The target was a DUF4440 domain-containing protein from Halobacteria, possibly a single domain of it, with this sequence: MPSHATCRREIESLHAFFVDWYTGQATANAYDRVERALGADFEMVTPDGERREYAAVVDAIRNRYADREPGTFDIEIRNVETRYANDDCRLLRYEEWQETPDGTTGRVSTVLFEEDPDAPGDVVWRDLHETWLDGPDSDQA

The starting binder was a nanobody, numbered here sequentially along its chain rather than by an antibody scheme: QVQLVESGGGLVQAGGSLRLSCAASGFTVSLTKNYWYRQAPGKEREWVAAISRRTGYTEYADSVKGRFTISRDNAKNTVYLQMNSLKPEDTAVYYCYVIKGAEYWGQGTQVTVSA

Modelled complex:
């Protein structure tokens, strides 16, 4: 059973990798971190409603190596919560906040993880659905 | 090269307080997101608190919210967990955790809260 803590660490770790990747702080040969994290049948829905499969997602991230200046881009993960779990998988909801020179954007994401001891975080991303949050930071509550 | 060393654990009565320290070396704590996790006997390791690198935004597990405070002292390169109103269910080994290219854990410090 993939634990909440394992899934949380994978969410945090992969996004820490994205910051390093997009700002050129990772080595180019570190990219297999993404390929190993996603399940072979991985699919996502972007915040704009576009469906993308494994190959399109991997290619899109690969093509963005060092496309941002260091110190001008950051990702903050907030409010990670388990919504469902069974012996083989865990469904979580979390927020992703990106800081750029243009300001802060936020999205809420639902992810399905499957246990995979060969994956970098012992789980693979099986499915991901992202939705734009209104306004900055979403601390309106 | 990256190292995390926890200290400040011990035995305390319910309702008491402890402050845990995580001394970091090989990196600057203000440039990473810093976390506390804990593991009770026979249970899986669980997230407790986090502090963001740039804004200092803090977040807590529901079970500790309002009782625990994560902070850092950049001059000492140290992360803290102030634990107040301790309960027996807070009994665990507490670990600091950071991601810096790879994942890093400290050795842990035992906290025991007696009824």
């Amino acid at each position: 059973m993939p634990s909440h803590a394992t899934c949380r660490r994978e969410i945090e770790s992969l996004h820490a990798f994205f910051v390093d990747w997009y700002t050129g702080q990772a080595t180019a040969n570190a990219y297999d971190r993404v390929e190993r994290a996603l399940g072979a049948d991985f699919e996502m829905v972007t915040p704009d409603g576009e469906r993308r499969e494994y190959a399109a997602v991997v290619d899109a991230i690969r093509n963005r190596y060092a496309d941002r200046e260091p110190g001008t881009f950051d990702i903050e993960i907030r409010n990670v919560e388990t919504r469902y779990a069974n012996d083989d998988c865990r469904l979580l909801r979390y927020e992703e906040w990106q800081e750029t020179p243009d300001g802060t954007t936020g999205r809420v994401s639902t992810v399905l993880f499957e246990e995979d001891p060969d994956a970098p975080g012992d789980v693979v991303w099986r499915d991901l659905h992202e939705t734009w949050l209104d306004g900055p930071d979403s601390d309106q509550a | 090269q990256v190292q995390l060393v926890e200290s400040g654990g011990g035995l305390v009565q319910a309702g008491g307080s402890l402050r845990l320290s995580c001394a970091a070396s090989g990196f600057t704590v203000s440039l990473t997101k810093n976390y506390w996790y804990r593991q009770a006997p026979g249970k899986e390791r669980e997230w407790v608190a986090a502090i963001s690198r740039r804004t200092g935004y803090t977040e807590y597990a529901d079970s500790v919210k309002g009782r625990f405070t994560i902070s850092r002292d950049n001059a000492k390169n140290t992360v803290y967990l102030q634990m107040n109103s301790l309960k027996p269910e807070d009994t665990a080994v507490y670990y600091c955790y950071v991601i810096k290219g790879a994942e890093y854990w400290g050795q842990g410090t035992q906290v025991t809260v007696s009824a």

The target's site combined a helical face, including Arg8, Arg9, Glu12, Ser13, Ala16 and Asp20, with a strand carrying Asp74, Glu76, Ile77 and Arg78, followed by Asn79. All structures and binding effects below came from computation, not from measurement.

The first variant made the replacements K33S and R53K. Binder Lys33, in CDR1, had formed salt bridges with target Glu12 and Glu76 and a hydrogen bond to the Ile77 backbone, while Arg53, in CDR2, had paired with target Asp74. For this binder, the pair was predicted to hinder binding. Lys53 kept its salt bridge, but Ser33 made no lasting contact. New hydrogen bonds from binder Ser52 and Thr55 to target Glu76 apparently could not replace a charge linking helix and strand.

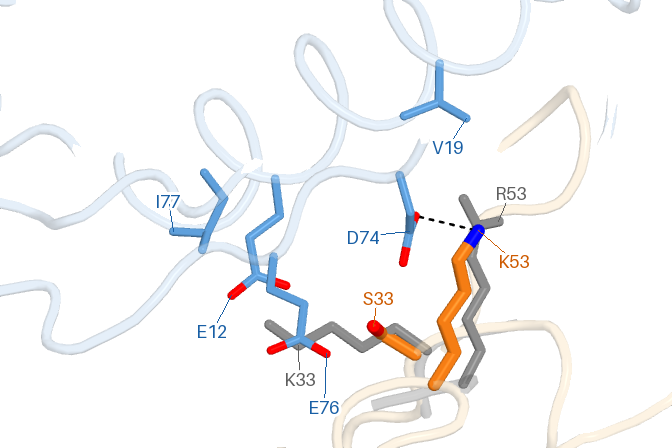
R53K and K33S near target Glu12, Asp74, Glu76 and Ile77, with old side chains gray, new ones orange and target residues blue. In every panel, a dashed line is a polar contact in that particular model; the text follows the consensus of the predictions, so the two can differ.

Next came R54N, Y97N and E103M. Binder Arg54 had touched target Asp74 and paired with Glu99; in CDR3, Tyr97 had rested against target Arg9 and Glu103 had formed a salt bridge with it. The computed takeaway was that binding deteriorated sharply. No reliable bound arrangement emerged, perhaps because Arg9 lost two partners at once.

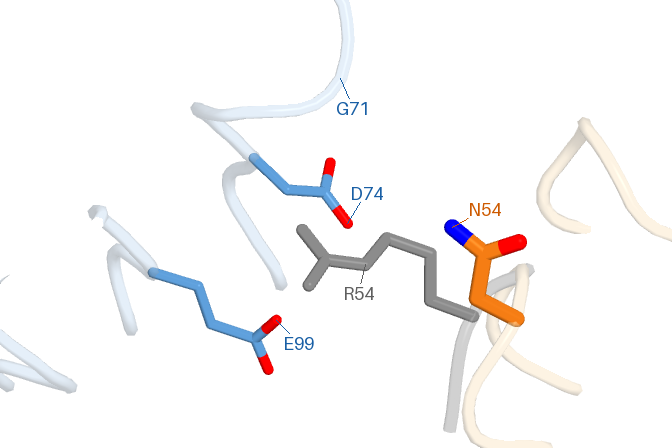
R54N, overlaid on the earlier pose, near target Gly71, Asp74 and Glu99.

S30G and R54K changed binder Ser30, a CDR1 residue without steady target contact, and the same Arg54. With these, the binder was expected to bind more tightly. Gly30 made no contact, and Lys54 only grazed target Gly71 and Asp74. The contacts did not explain the gain, but the salt bridge to target Glu99 seemed dispensable. This variant became the running best.

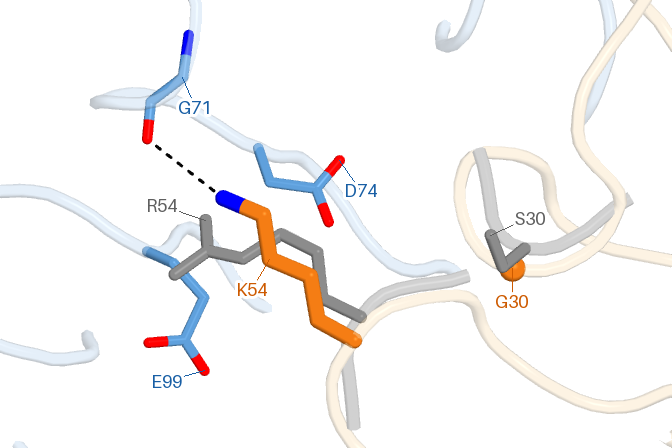
R54K and S30G, with target Gly71, Asp74 and Glu99.

Y57F and E103Q altered binder Tyr57, which lay against target Arg78 from CDR2, and Glu103, which now only brushed target Arg9 and Ser13. Placed in the running best, they shifted predicted binding very unfavorably. Both new residues kept the old contacts, leaving the drop unexplained. The missing hydroxyl or the lost negative charge near Arg9 may have mattered.

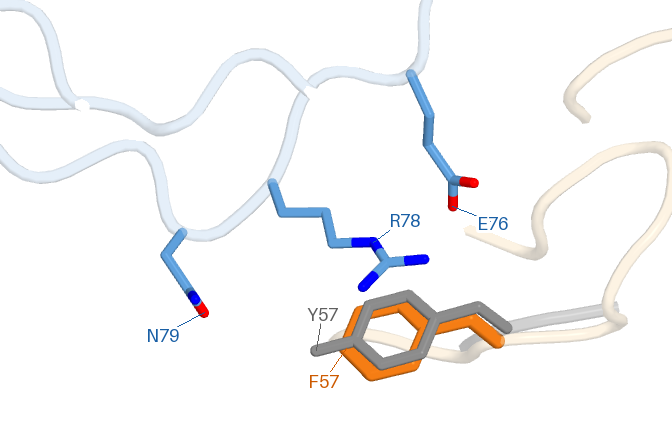
Y57F beside target Glu76, Arg78 and Asn79.

S52K, K54N and E59Y all fell in CDR2. Binder Ser52 had skimmed target Glu76, Lys54 had grazed Gly71 and Asp74, and Glu59 had lain against Arg78 while hydrogen-bonding to the Asn79 backbone. Modelled binding afterward was far worse than that of the running best. The complex could not be placed with confidence. Crowding along the strand and loss of an acid beside Arg78 were both plausible causes.

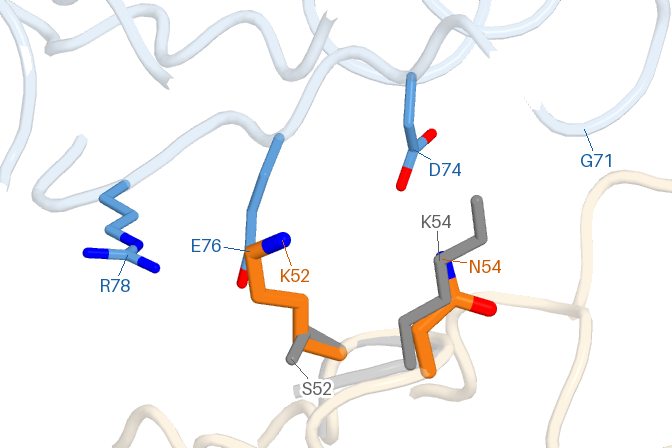
K54N and S52K, overlaid on the earlier pose, near target Gly71, Asp74, Glu76 and Arg78.

The next variant combined L31S, R53K and A102G. Binder Leu31 and Ala102 had no steady target contact, and Arg53 paired with target Asp74. Judged against the running best, its predicted hold was firmer. Lys53 preserved the salt bridge, while Ser31 and Gly102 stayed out of contact. Altered loop flexibility might have contributed, though no single replacement could be credited. All three were carried forward.

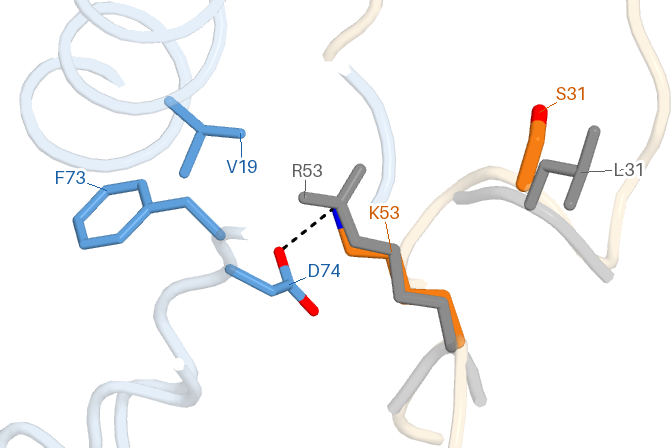
R53K and L31S, with target Val19, Phe73 and Asp74.

E59Q and G101Y changed binder Glu59, the partner of target Arg78 and Asn79, and Gly101, which sat lightly against target Asp20. For this binder, they were predicted to hinder binding greatly. Yet Gln59 kept the old contacts and added a hydrogen bond to the target Ile77 backbone, while Tyr101 met Asp20 and hydrogen-bonded to Gln25. These additions may have been outweighed by losing the charge near Arg78 or the glycine's flexibility.

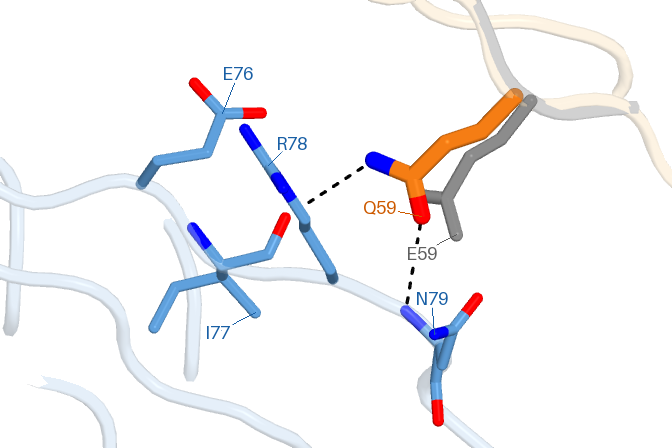
E59Q beside target Glu76, Ile77, Arg78 and Asn79.

Y35K and K53R replaced binder Tyr35, which pressed against and hydrogen-bonded to target Glu12, and Lys53, the partner of target Asp74. Here the takeaway was a steep fall in computed binding. No dependable pose was found. Arg53 had been accommodated in earlier designs, so suspicion fell on position 35, where a flexible lysine might not substitute for the ring despite complementing Glu12's charge.

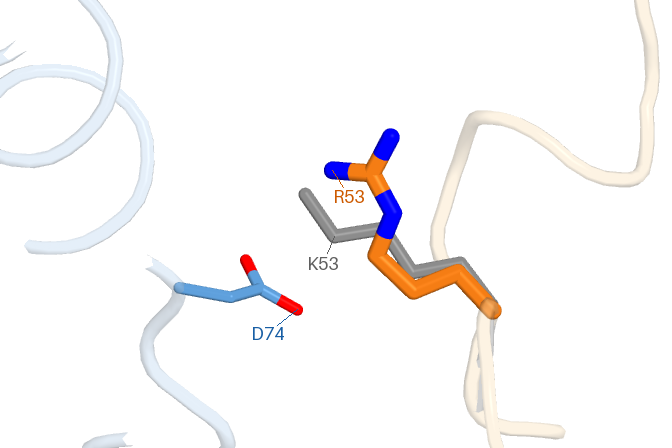
K53R, overlaid on the earlier pose, near target Asp74.

Y35F, S52N and E103S followed. Besides Tyr35's bond to target Glu12, these involved binder Ser52's light contact with Glu76 and Glu103's salt bridge with Arg9, present again in the running best. The binder was expected to bind much less tightly. Its position on the target was unresolved. Phenylalanine lacks the hydroxyl that bonded to Glu12, and serine lacks a charge for Arg9, so either loss could have contributed.

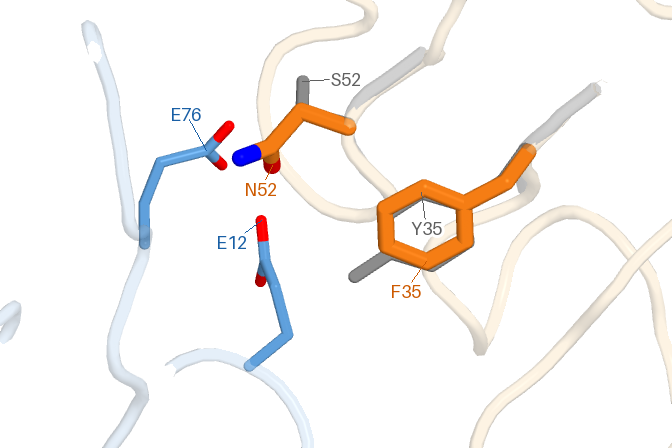
Y35F and S52N, overlaid on the earlier pose, near target Glu12 and Glu76.

Y35T, Y57L and I99T replaced binder Tyr35 at target Glu12, Tyr57 at Arg78, and CDR3's Ile99, which covered Glu12, Ser13 and Ala16. In the running best, they moved modelled binding strongly in the unfavorable direction. Thr35 lost contact, Leu57 scarcely reached Arg78, and Thr99 touched only Ser13 and Ala16. Binder Tyr37 and Glu59 also stopped resting against target Arg9 and Arg78, respectively. The smaller side chains probably left the interface underfilled.

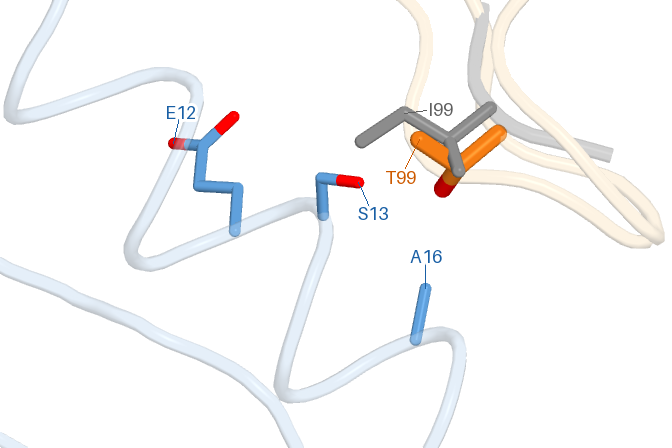
I99T beside target Glu12, Ser13 and Ala16.

T32V and G56D changed binder Thr32 in CDR1 and Gly56 in CDR2, neither in steady contact with the target. Predicted binding was better than that of the running best. The new residues made no steady contact either, so any benefit was presumably indirect, through loop shape or overall charge. Both were kept in the new running best.

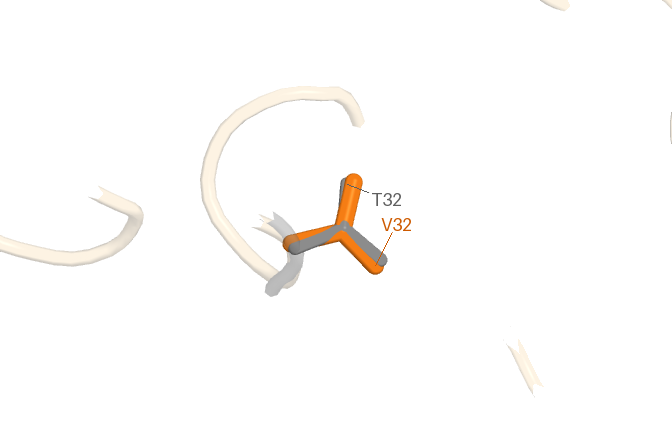
T32V, with no target residue near enough to be drawn.

S52N and Y57D replaced binder Ser52, at the edge of target Glu76, and Tyr57, against target Arg78. Compared with the running best, this variant's modelled hold was looser. Asn52 settled against Glu76, but Asp57 made no lasting contact, and binder Lys33 lost its Glu76 salt bridge and its packing against Glu12. A short acid seemed a poor substitute for a ring beside Arg78, even with the opposite charge to arginine.

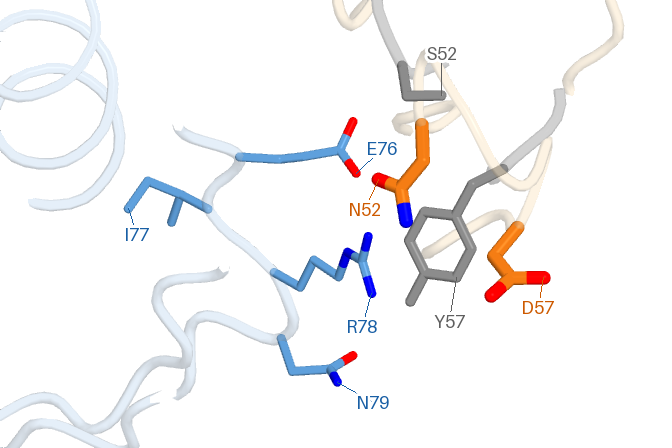
S52N and Y57D, with target Glu76, Ile77, Arg78 and Asn79.

Y57S and G101S again changed binder Tyr57 at target Arg78, along with Gly101 near target Asp20. For this binder, they were predicted to hinder binding severely. Ser101 still only brushed Asp20, Ser57 lost contact, and binder Lys33 gave up the same interactions as in the previous variant. That repetition suggested that the ring at 57 helped seat the wider interface.

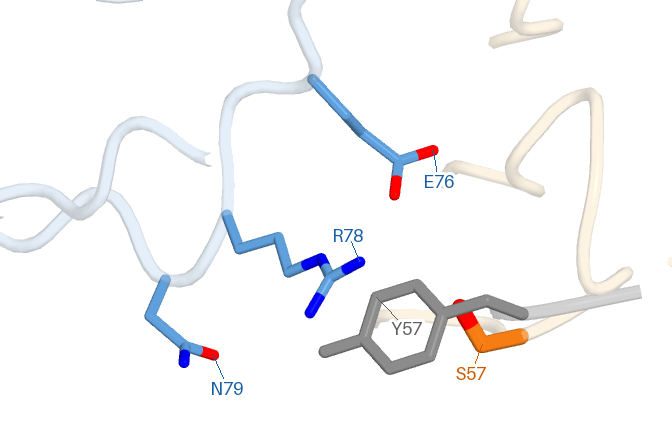
Y57S beside target Glu76, Arg78 and Asn79.

E59I and Y97W replaced binder Glu59, at target Arg78 and Asn79, and Tyr97, at target Arg9. The computed result was a large deterioration in binding. No trustworthy complex was obtained. Isoleucine could not supply the side-chain hydrogen bond to Asn79, and tryptophan may have been too bulky beside Arg9.

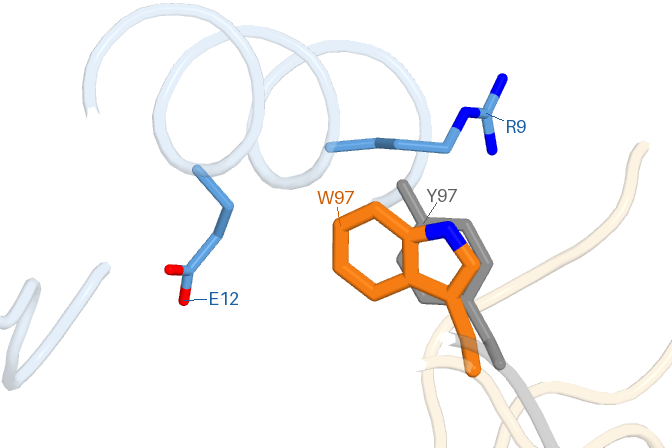
Y97W beside target Arg9 and Glu12.

S52I, I99V and E103V changed binder Ser52 near target Glu76, Ile99 on the target helix, and Glu103, once more only skimming target Arg9 and Ser13. With them, the binder was expected to bind far less tightly. The pose was again uncertain. Placing hydrophobic groups near charged residues, or shortening the side chain at 99, could have been responsible.

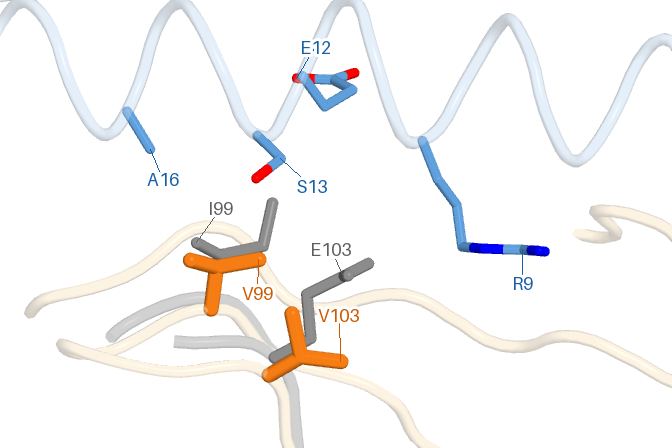
I99V and E103V, overlaid on the earlier pose, near target Arg9, Glu12, Ser13 and Ala16.

K33H, Y57E and I99N replaced binder Lys33 between target Glu12 and Glu76, Tyr57 at Arg78, and Ile99 over Glu12, Ser13 and Ala16. Put into the running best, they shifted predicted binding heavily for the worse. No convincing docked structure resulted. Histidine is shorter than lysine and mostly uncharged, and the other replacements removed nonpolar surface, so several anchors probably weakened together.

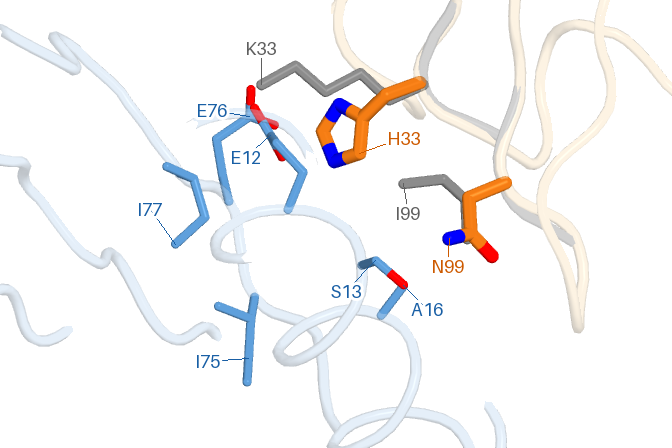
K33H and I99N, overlaid on the earlier pose, near target Glu12, Ser13, Ala16, Glu76 and Ile77.

K53N, Y97D and I99F changed binder Lys53 at target Asp74, Tyr97 at Arg9, and Ile99 on the helix. Computed binding was much worse than that of the running best. Asn53 traded the salt bridge for a hydrogen bond, and Asp97 lost contact. Phe99 kept isoleucine's partners, though binder Lys33 no longer rested against target Glu12. As at position 57, an acid seemed unable to replace a ring beside arginine.

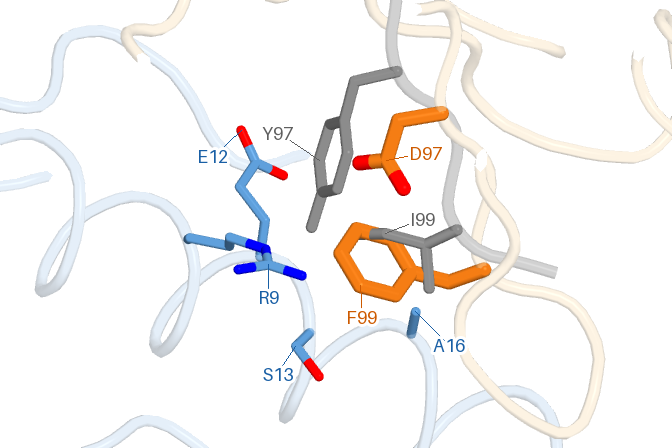
I99F and Y97D, with target Arg9, Glu12, Ser13 and Ala16.

The overall best was the design completed by T32V and G56D, which also carried S30G, L31S, R53K, R54K and A102G. It was predicted to bind far better than the start, with a confidently modelled interface: QVQLVESGGGLVQAGGSLRLSCAASGFTVGSVKNYWYRQAPGKEREWVAAISKKTDYTEYADSVKGRFTISRDNAKNTVYLQMNSLKPEDTAVYYCYVIKGGEYWGQGTQVTVSA

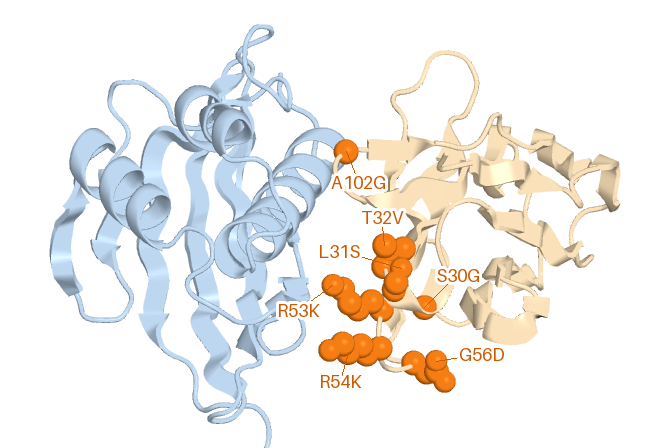
The whole final complex, with the target pale blue, the binder pale orange and side chains differing from the start as orange spheres.

Taken together, the predictions favored a binder with a long positive side chain at 33, bridging target Glu12 and Glu76, and another at 53 for Asp74. They favored Tyr35 bonding to Glu12 and hydrophobic Ile99 covering Glu12, Ser13 and Ala16. The target's arginines were best met with aromatic rings: binder Trp47 against Arg8, Tyr37, Tyr97 and Trp105 against Arg9, and Tyr57 against Arg78. Binder Glu59 supported the strand at Arg78 and Asn79, Glu44 hydrogen-bonded to target Ser3, and Glu103 appeared worth keeping despite its intermittent salt bridge.

Because replacements always came in groups, these preferences remained inferences. The predictions argued against shrinking the anchors, swapping rings for short acids, or neutralizing the acids at 59 and 103. The predicted gains came with changes to loop residues outside steady contact and arginine-to-lysine swaps at 53 and 54, leaving the core of the interface intact.